# Side-chain swaps in a nanobody against a DUF7662 protein

The target was a DUF7662 domain-containing protein from Bacillota, and the sequence used may cover only one domain. The site was a helical surface bordered by loops.

Target sequence: MAKGDKYIGLKRYLQSSTAPIVTLSFNDIEQIIGNILPKSAYVHAEVWWANDYTHSQAIAWIDAGYETDYVTDTYKDEKITFVKR

Starting nanobody (VHH, 123 residues): EVQLVESGGGLVQPGGSLRLSCAASGFTSSITRMGWFRQAPGQEREFVALILPIPDFTDYSDSARGRFTISRDNAKNTVYLQMNSLKPEDTGVYFCAAGGTGGGGYLEGFDYWGQGTQVTVSS

Here is the predicted structure of the unmutated complex.
Amino acid sequence: MAKGDKYIGLKRYLQSSTAPIVTLSFNDIEQIIGNILPKSAYVHAEVWWANDYTHSQAIAWIDAGYETDYVTDTYKDEKITFVKR
Amino acid sequence: EVQLVESGGGLVQPGGSLRLSCAASGFTSSITRMGWFRQAPGQEREFVALILPIPDFTDYSDSARGRFTISRDNAKNTVYLQMNSLKPEDTGVYFCAAGGTGGGGYLEGFDYWGQGTQVTVSS
């Protein structure tokens, strides 16, 4: 069940949350998913964290009922904000 | 040297409770998660519960959710599994496990395992 989906931990974390807004550092996310984030999450953050359902990582937070709020520019500080939709 | 020592197993009737403990020592900063797994004879080891200290988060298998609670005493470097409403299908050897972010996934990368403690649920 939990094997084979790199980002399932993020989905489970967000599914357990009742908060309307969740901000996590990239390091928090790495600890949650049990793996490192790819370089693209750091260096191409605007695209990598986009709410594009063709991205496996985006499936995790979208299916948990959240969307990223990349307009707040928090990814420059190596963190990302998820807003409950 | 990372060492995990489980205790608290035993024989209990259906509907009963047990509290397992996992005393940990020798941790490095790379150890960022702990969990409980179990194995019945002839079965593969299966996930029971996960705890992260940062961010503070717990997760459970479907069979454990609502009945089992994982917790941690950071001062004692000890993780607990409170098991309530025990059923015969919970019978098995319960293992404490620890790992970090280099392990290839959410329930992978548990590189350190205890010897296990037997839990038997029978009338």

Nothing was measured at the bench; structures and outcomes alike were computed. Numbering runs sequentially along each chain and follows no antibody scheme.

On the target, the helical surface included Ile8, Gly9, Arg12 and Tyr13, along with Asp28 and Glu30 through Ile33. The N-terminus and a loop from Gly34 to Ile36 completed the site. Each mutant was built on the best design so far, the incumbent, and compared with it.

## Mutant 1

The swaps p.Arg33His and p.Gly104Lys came together. Arg33 in CDR1 had hydrogen-bonded to the backbone of target Gln31 and Ile32, while Gly104 in CDR3 only grazed target Gly34 and Asn35.

The predicted verdict was strongly detrimental. No reliable pose emerged. Histidine may have been too short to replace the arginine's bonds, though the lysine could also have contributed.

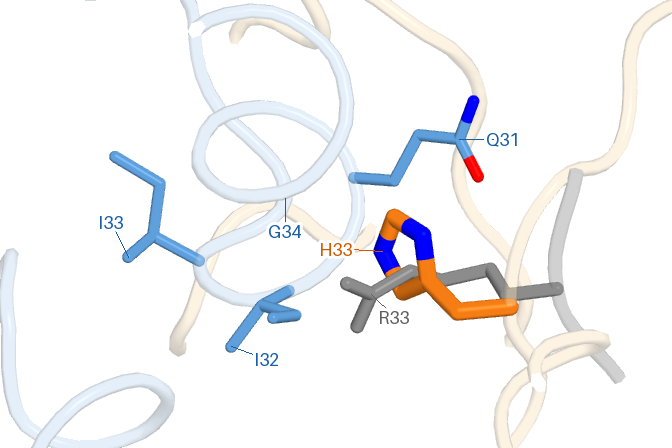
The p.Arg33His swap near target Gln31 to Gly34, with the old side chain gray, the new one orange and target residues blue. In every panel, a dashed line is a polar contact in that particular model; the text counts only contacts that most of the models share.

## Mutant 2

This mutant combined p.Pro55Tyr and p.Thr101Tyr. Pro55 in CDR2 had rested against target Tyr13, Asp28 and Ile32. Thr101 in CDR3 had touched target Gln31 and shared a backbone hydrogen bond with target Asn35.

The modelled effect on binding, judged against the incumbent, was neutral. Binder Tyr55 hydrogen-bonded to target Asp28 and reached Gln31, but left Tyr13. Binder Tyr101 met target Gln31, Asn35 and Ile36 without the backbone bond. Gains and losses may have cancelled, and neither swap was kept.

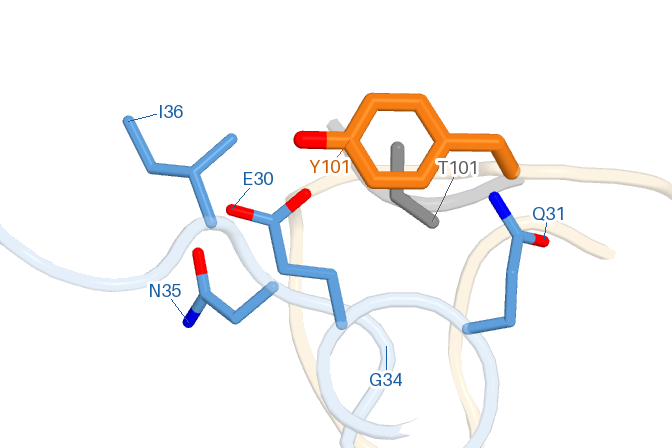
The p.Thr101Tyr swap beside target Gln31, Asn35 and Ile36.

## Mutant 3

Here p.Thr101Leu alone replaced the threonine that touched target Gln31 and bonded to the target backbone at Asn35.

The variant was predicted to bind about as well as the incumbent, which stayed. Leucine lay against target Glu30 and Asn35, perhaps making up for the missing backbone bond.

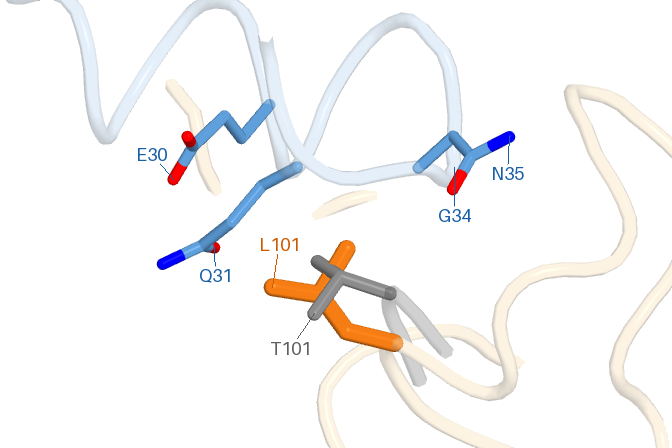
The p.Thr101Leu swap with target Glu30, Gln31, Gly34 and Asn35.

## Mutant 4

Next, p.Thr101Leu was paired with p.Glu108Gly. Binder Thr101 had engaged target Gln31 and Asn35, whereas Glu108, also in CDR3, had no consistent partner on the target.

Taken together, the swaps appeared binding-neutral in the model and were not retained. Leucine contacted target Glu30, Gln31 and Gly34, and binder Ile54 settled against target Gln31. The new glycine made no lasting contact, suggesting that position 108 contributed little.

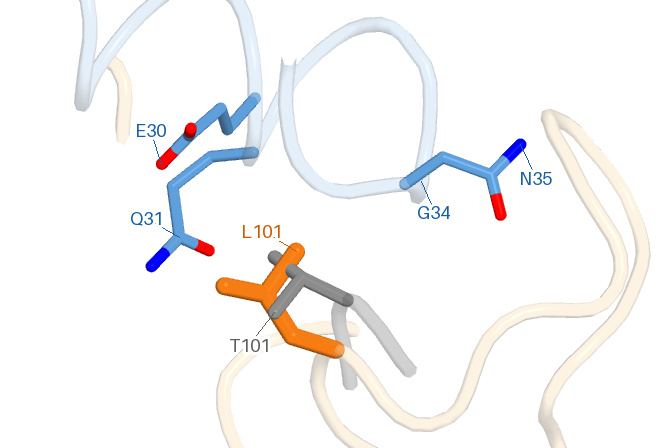
The p.Thr101Leu swap among target Glu30, Gln31, Gly34 and Asn35.

## Mutant 5

The pair p.Leu52Gly and p.Tyr106Ile altered two loops. Leu52 in CDR2 had leaned on target Ile32. Tyr106 in CDR3 had covered target Ile8, Gly9 and Arg12, its backbone hydrogen-bonded to that of target Ile33.

With these swaps, the target was expected to be held far more weakly. The nanobody could not be placed with confidence. Both swaps removed bulk from packing positions, a plausible cause, but their shares could not be separated.

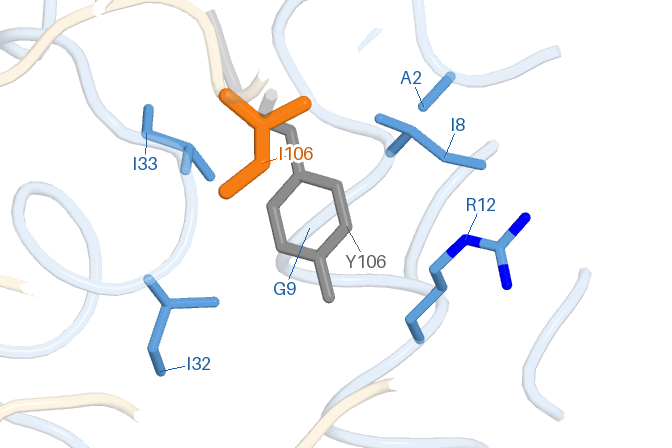
The p.Tyr106Ile swap laid onto the earlier design's pose, near target Ile8, Gly9, Arg12 and Ile33.

## Mutant 6

In CDR3, p.Gly102Tyr accompanied p.Tyr106Met. Gly102 had lacked a stable contact, while Tyr106 had lain across target Ile8, Gly9 and Arg12.

The computed verdict was detrimental. Binder Tyr102 hydrogen-bonded to target Glu30 and touched Asn35 and Ile36, and binder Gly103 and Gly104 gained backbone bonds to target Gly34. Methionine kept the backbone bond to target Ile33 but packed only against Gly9. Losing the broader aromatic contact may have outweighed the gains.

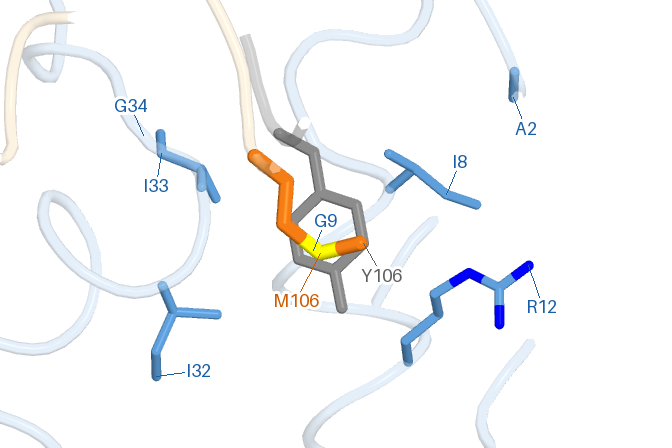
The p.Tyr106Met swap facing target Ile8, Gly9, Arg12 and Ile33.

## Mutant 7

The single swap p.Asp59Tyr changed a CDR2 residue that had formed a salt bridge with target Arg12.

Against the incumbent, the predicted effect was a large reduction in binding. There was no trustworthy pose to inspect. Losing the negative charge was the likely cause, particularly as binder framework Arg65 had placed another positive charge near target Arg12.

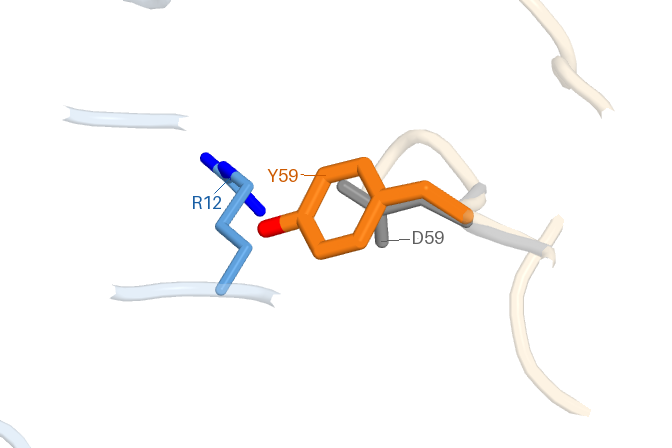
The p.Asp59Tyr swap superimposed on the earlier design's pose, beside target Arg12.

## Mutant 8

With p.Gly104His, a side chain appeared where the binder had only brushed target Gly34 and Asn35.

The modelled interface bound much as before, and the swap was not kept. Binder His104 made a backbone hydrogen bond with target Gly34, but its ring apparently found little to do.

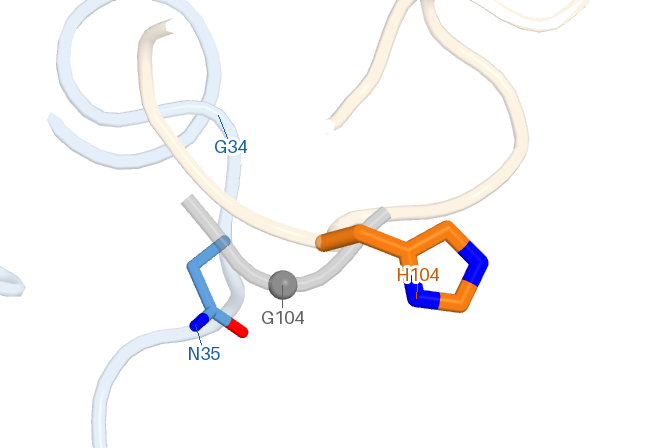
The p.Gly104His swap next to target Gly34 and Asn35.

## Mutant 9

This mutant joined p.Asp59Tyr to p.Gly102His. The aspartate had paired with target Arg12, and the glycine had no regular contact.

As a pair, the swaps appeared to disfavor predicted binding heavily. Again no dependable pose was found. Since p.Asp59Tyr had done the same alone, the lost salt bridge probably sufficed, and histidine offered no rescue.

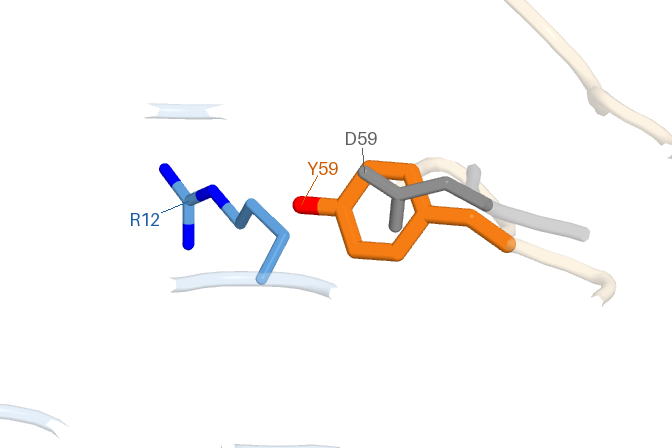
The p.Asp59Tyr swap with target Arg12.

## Mutant 10

The swap p.Asp56Pro changed a CDR2 residue that had made only glancing contact with target Tyr13.

With proline there, the target was predicted to be held more tightly, and this became the incumbent. Proline also just skimmed target Tyr13, so the contacts did not explain the gain. It may have stiffened the loop or removed an unhelpful charge.

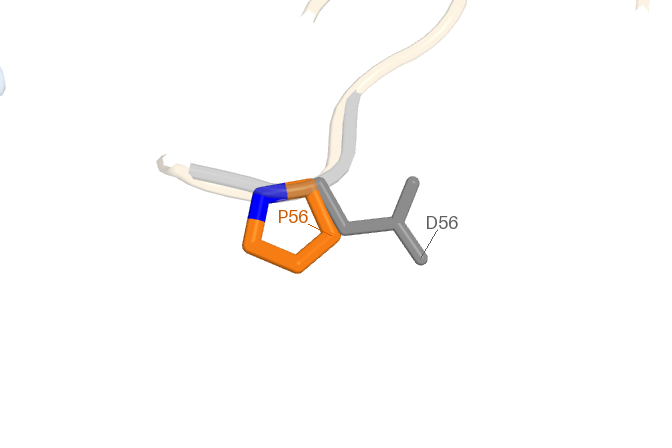
The p.Asp56Pro swap, with no target residue near enough to draw.

## Mutant 11

The neighboring CDR2 swaps p.Ile54Asn and p.Pro55Ile followed. Ile54 had scarcely reached target Asp28 and Gln31, while Pro55 sat against target Tyr13, Asp28 and Ile32.

The predicted verdict was beneficial, and both were carried forward. Asparagine hydrogen-bonded to target Gln31, and isoleucine kept the proline's partners while adding that same glutamine. Binder Thr32 lost a hydrogen bond to target Gln31, and binder Thr101 lost its packing there. CDR2 seemed to have taken over the glutamine profitably, though neither swap could be credited alone.

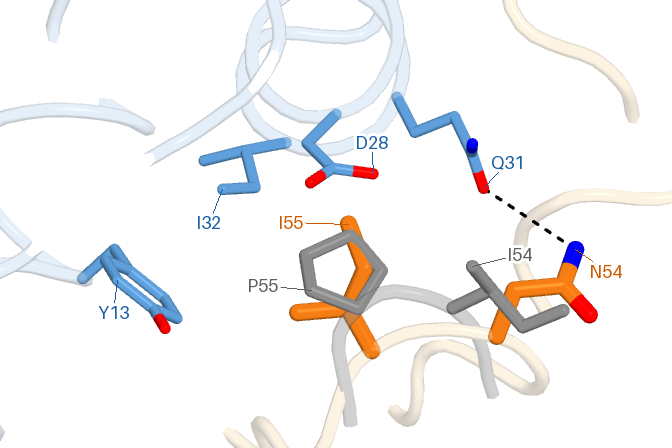
The p.Pro55Ile and p.Ile54Asn swaps against target Tyr13, Asp28, Gln31 and Ile32.

## Mutant 12

Here p.Pro53Leu came with p.Thr101Val. Pro53 in CDR2 had no persistent target contact. Binder Thr101 by now touched target Glu30 and Asn35, with its backbone bond to the latter intact.

The computed effect on binding was an improvement, and both swaps entered the incumbent. Leucine made no steady contact. Valine packed against target Glu30, Gln31, Asn35 and Ile36 and preserved the backbone bond. Its threonine-like shape may have maintained the loop while adding nonpolar surface, but an indirect effect of the leucine remained possible.

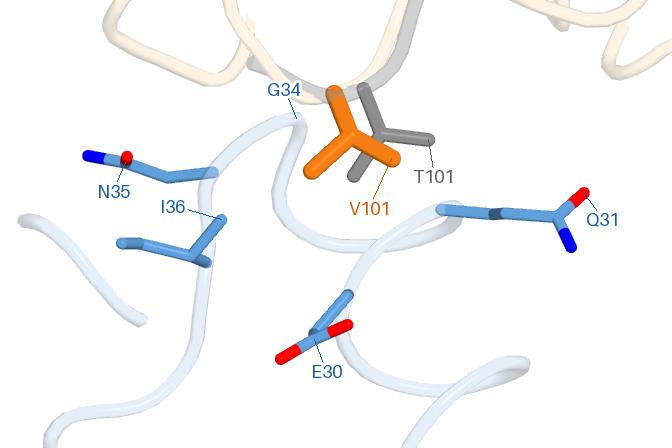
The p.Thr101Val swap beside target Glu30, Gln31, Asn35 and Ile36.

## Mutant 13

Two binder leucines changed in p.Leu52Lys and p.Leu107Phe. Leu52 had contacted target Ile32, and Leu107 in CDR3 lay against target Met1.

This variant was modelled to bind far worse and yielded no convincing pose. Placing a charge against nonpolar target Ile32 was a likely problem, although the phenylalanine was not tested separately.

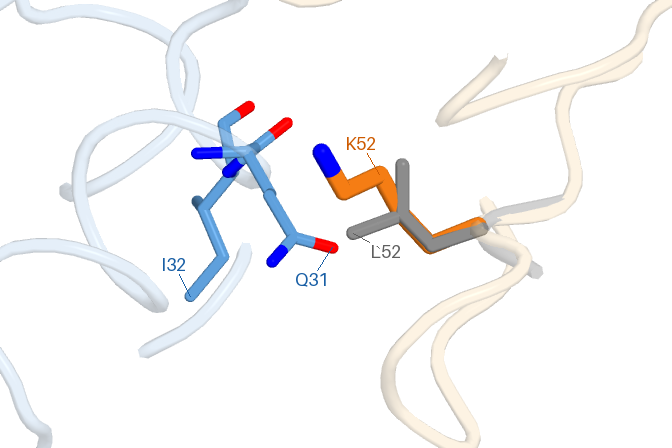
The p.Leu52Lys swap overlaid on the earlier design's pose, near target Gln31 and Ile32.

## Mutant 14

The swap p.Asp59Gln put a neutral amide in place of the carboxylate paired with target Arg12.

On its own, it appeared to disfavor binding strongly in the prediction. Glutamine hardly reached target Arg12, and binder Arg65 no longer lay near that arginine. Any relief of repulsion was evidently insufficient. Together with the tyrosine result, this pointed to a need for the negative charge.

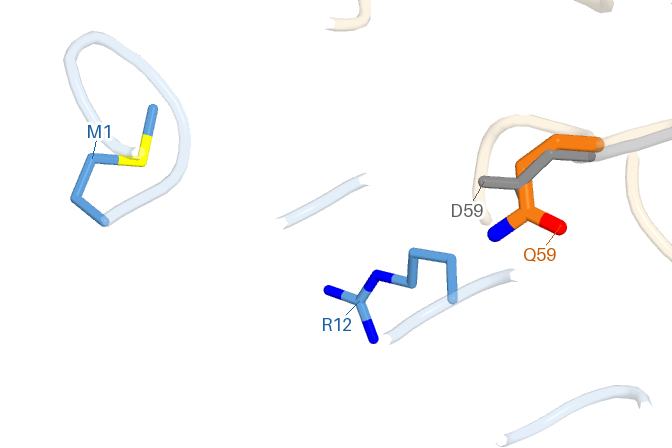
The p.Asp59Gln swap with target Met1 and Arg12.

## Mutant 15

In p.Arg33Lys, another basic residue replaced the arginine that hydrogen-bonded to the backbone of target Gln31 and Ile32.

Had it been adopted, the predicted hold on the target would have been weaker. Lysine lost those bonds and merely grazed target Gly34. Charge alone thus seemed inadequate, and the reach and hydrogen-bonding geometry of the guanidinium group probably mattered.

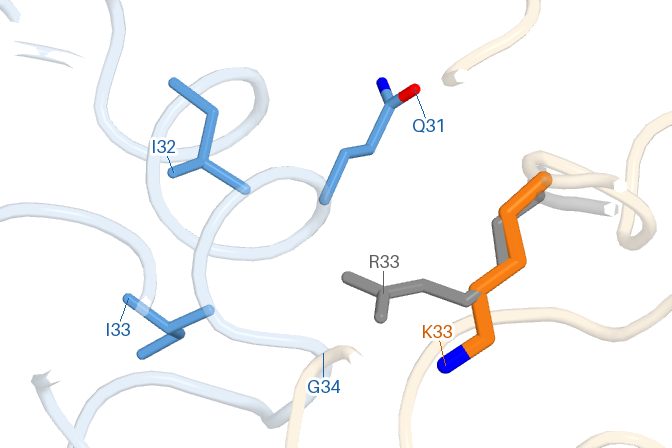
The p.Arg33Lys swap near target Gln31, Ile32, Ile33 and Gly34.

## Mutant 16

The swap p.Gly104Tyr put a large ring where glycine had lightly touched target Gly34 and Asn35.

The modelled verdict was inconsequential, and the incumbent stayed. Tyrosine only brushed target Asn35. Binder Gly102 and Gly103 gained backbone bonds to target Gly34, and Gly103 also bonded to target Asn35. Meanwhile binder Gly105 and Tyr106 lost theirs to target Gly34 and Ile33, respectively. The loop apparently traded one set of bonds for a comparable one.

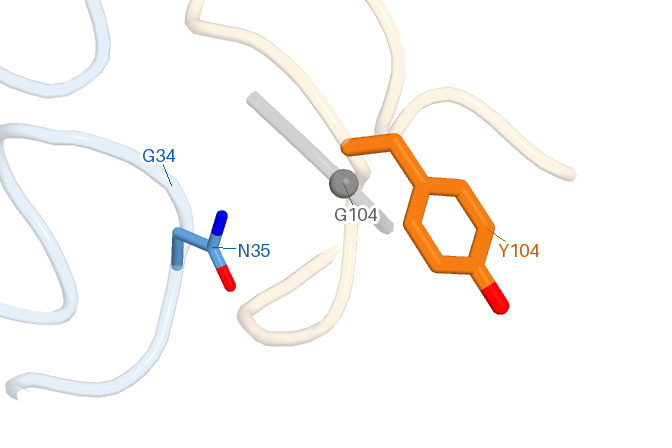
The p.Gly104Tyr swap alongside target Gly34 and Asn35.

## The best design and what the target wants

Mutant 12 was the overall best, carrying p.Pro53Leu, p.Ile54Asn, p.Pro55Ile, p.Asp56Pro and p.Thr101Val. It was predicted to be far better than the starting nanobody, with a confidently modelled interface.

Final sequence: EVQLVESGGGLVQPGGSLRLSCAASGFTSSITRMGWFRQAPGQEREFVALILLNIPFTDYSDSARGRFTISRDNAKNTVYLQMNSLKPEDTGVYFCAAGGVGGGGYLEGFDYWGQGTQVTVSS

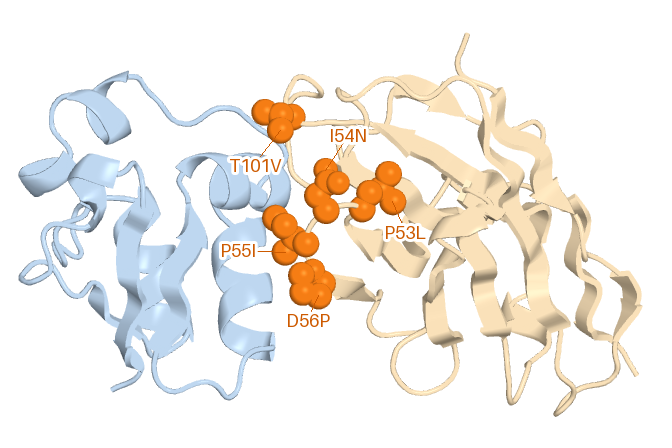
The whole final complex, with the target pale blue, the binder pale orange and side chains that differ from the start as orange spheres.

The predictions favored keeping binder Asp59 opposite target Arg12, and binder Arg33 on the backbone of target Gln31 and Ile32. Single swaps supported both. They also favored nonpolar Leu52 against target Ile32 and aromatic Tyr106 over target Ile8 and Gly9, although that evidence came from paired swaps.

Around those anchors, the favored binder had proline at 56, a hydrogen-bonding amide at 54 for target Gln31, and branched nonpolar residues at 55 and 101, with leucine at 53 making no steady contact. Of these, only the proline's benefit was isolated. Larger residues at binder 101, rings at 104 and removal of the acid at 108 brought no evident gain. The predictions argued against neutralizing position 59 or shortening 33 and, less certainly, against glycine or lysine at 52 and loss of the ring at 106.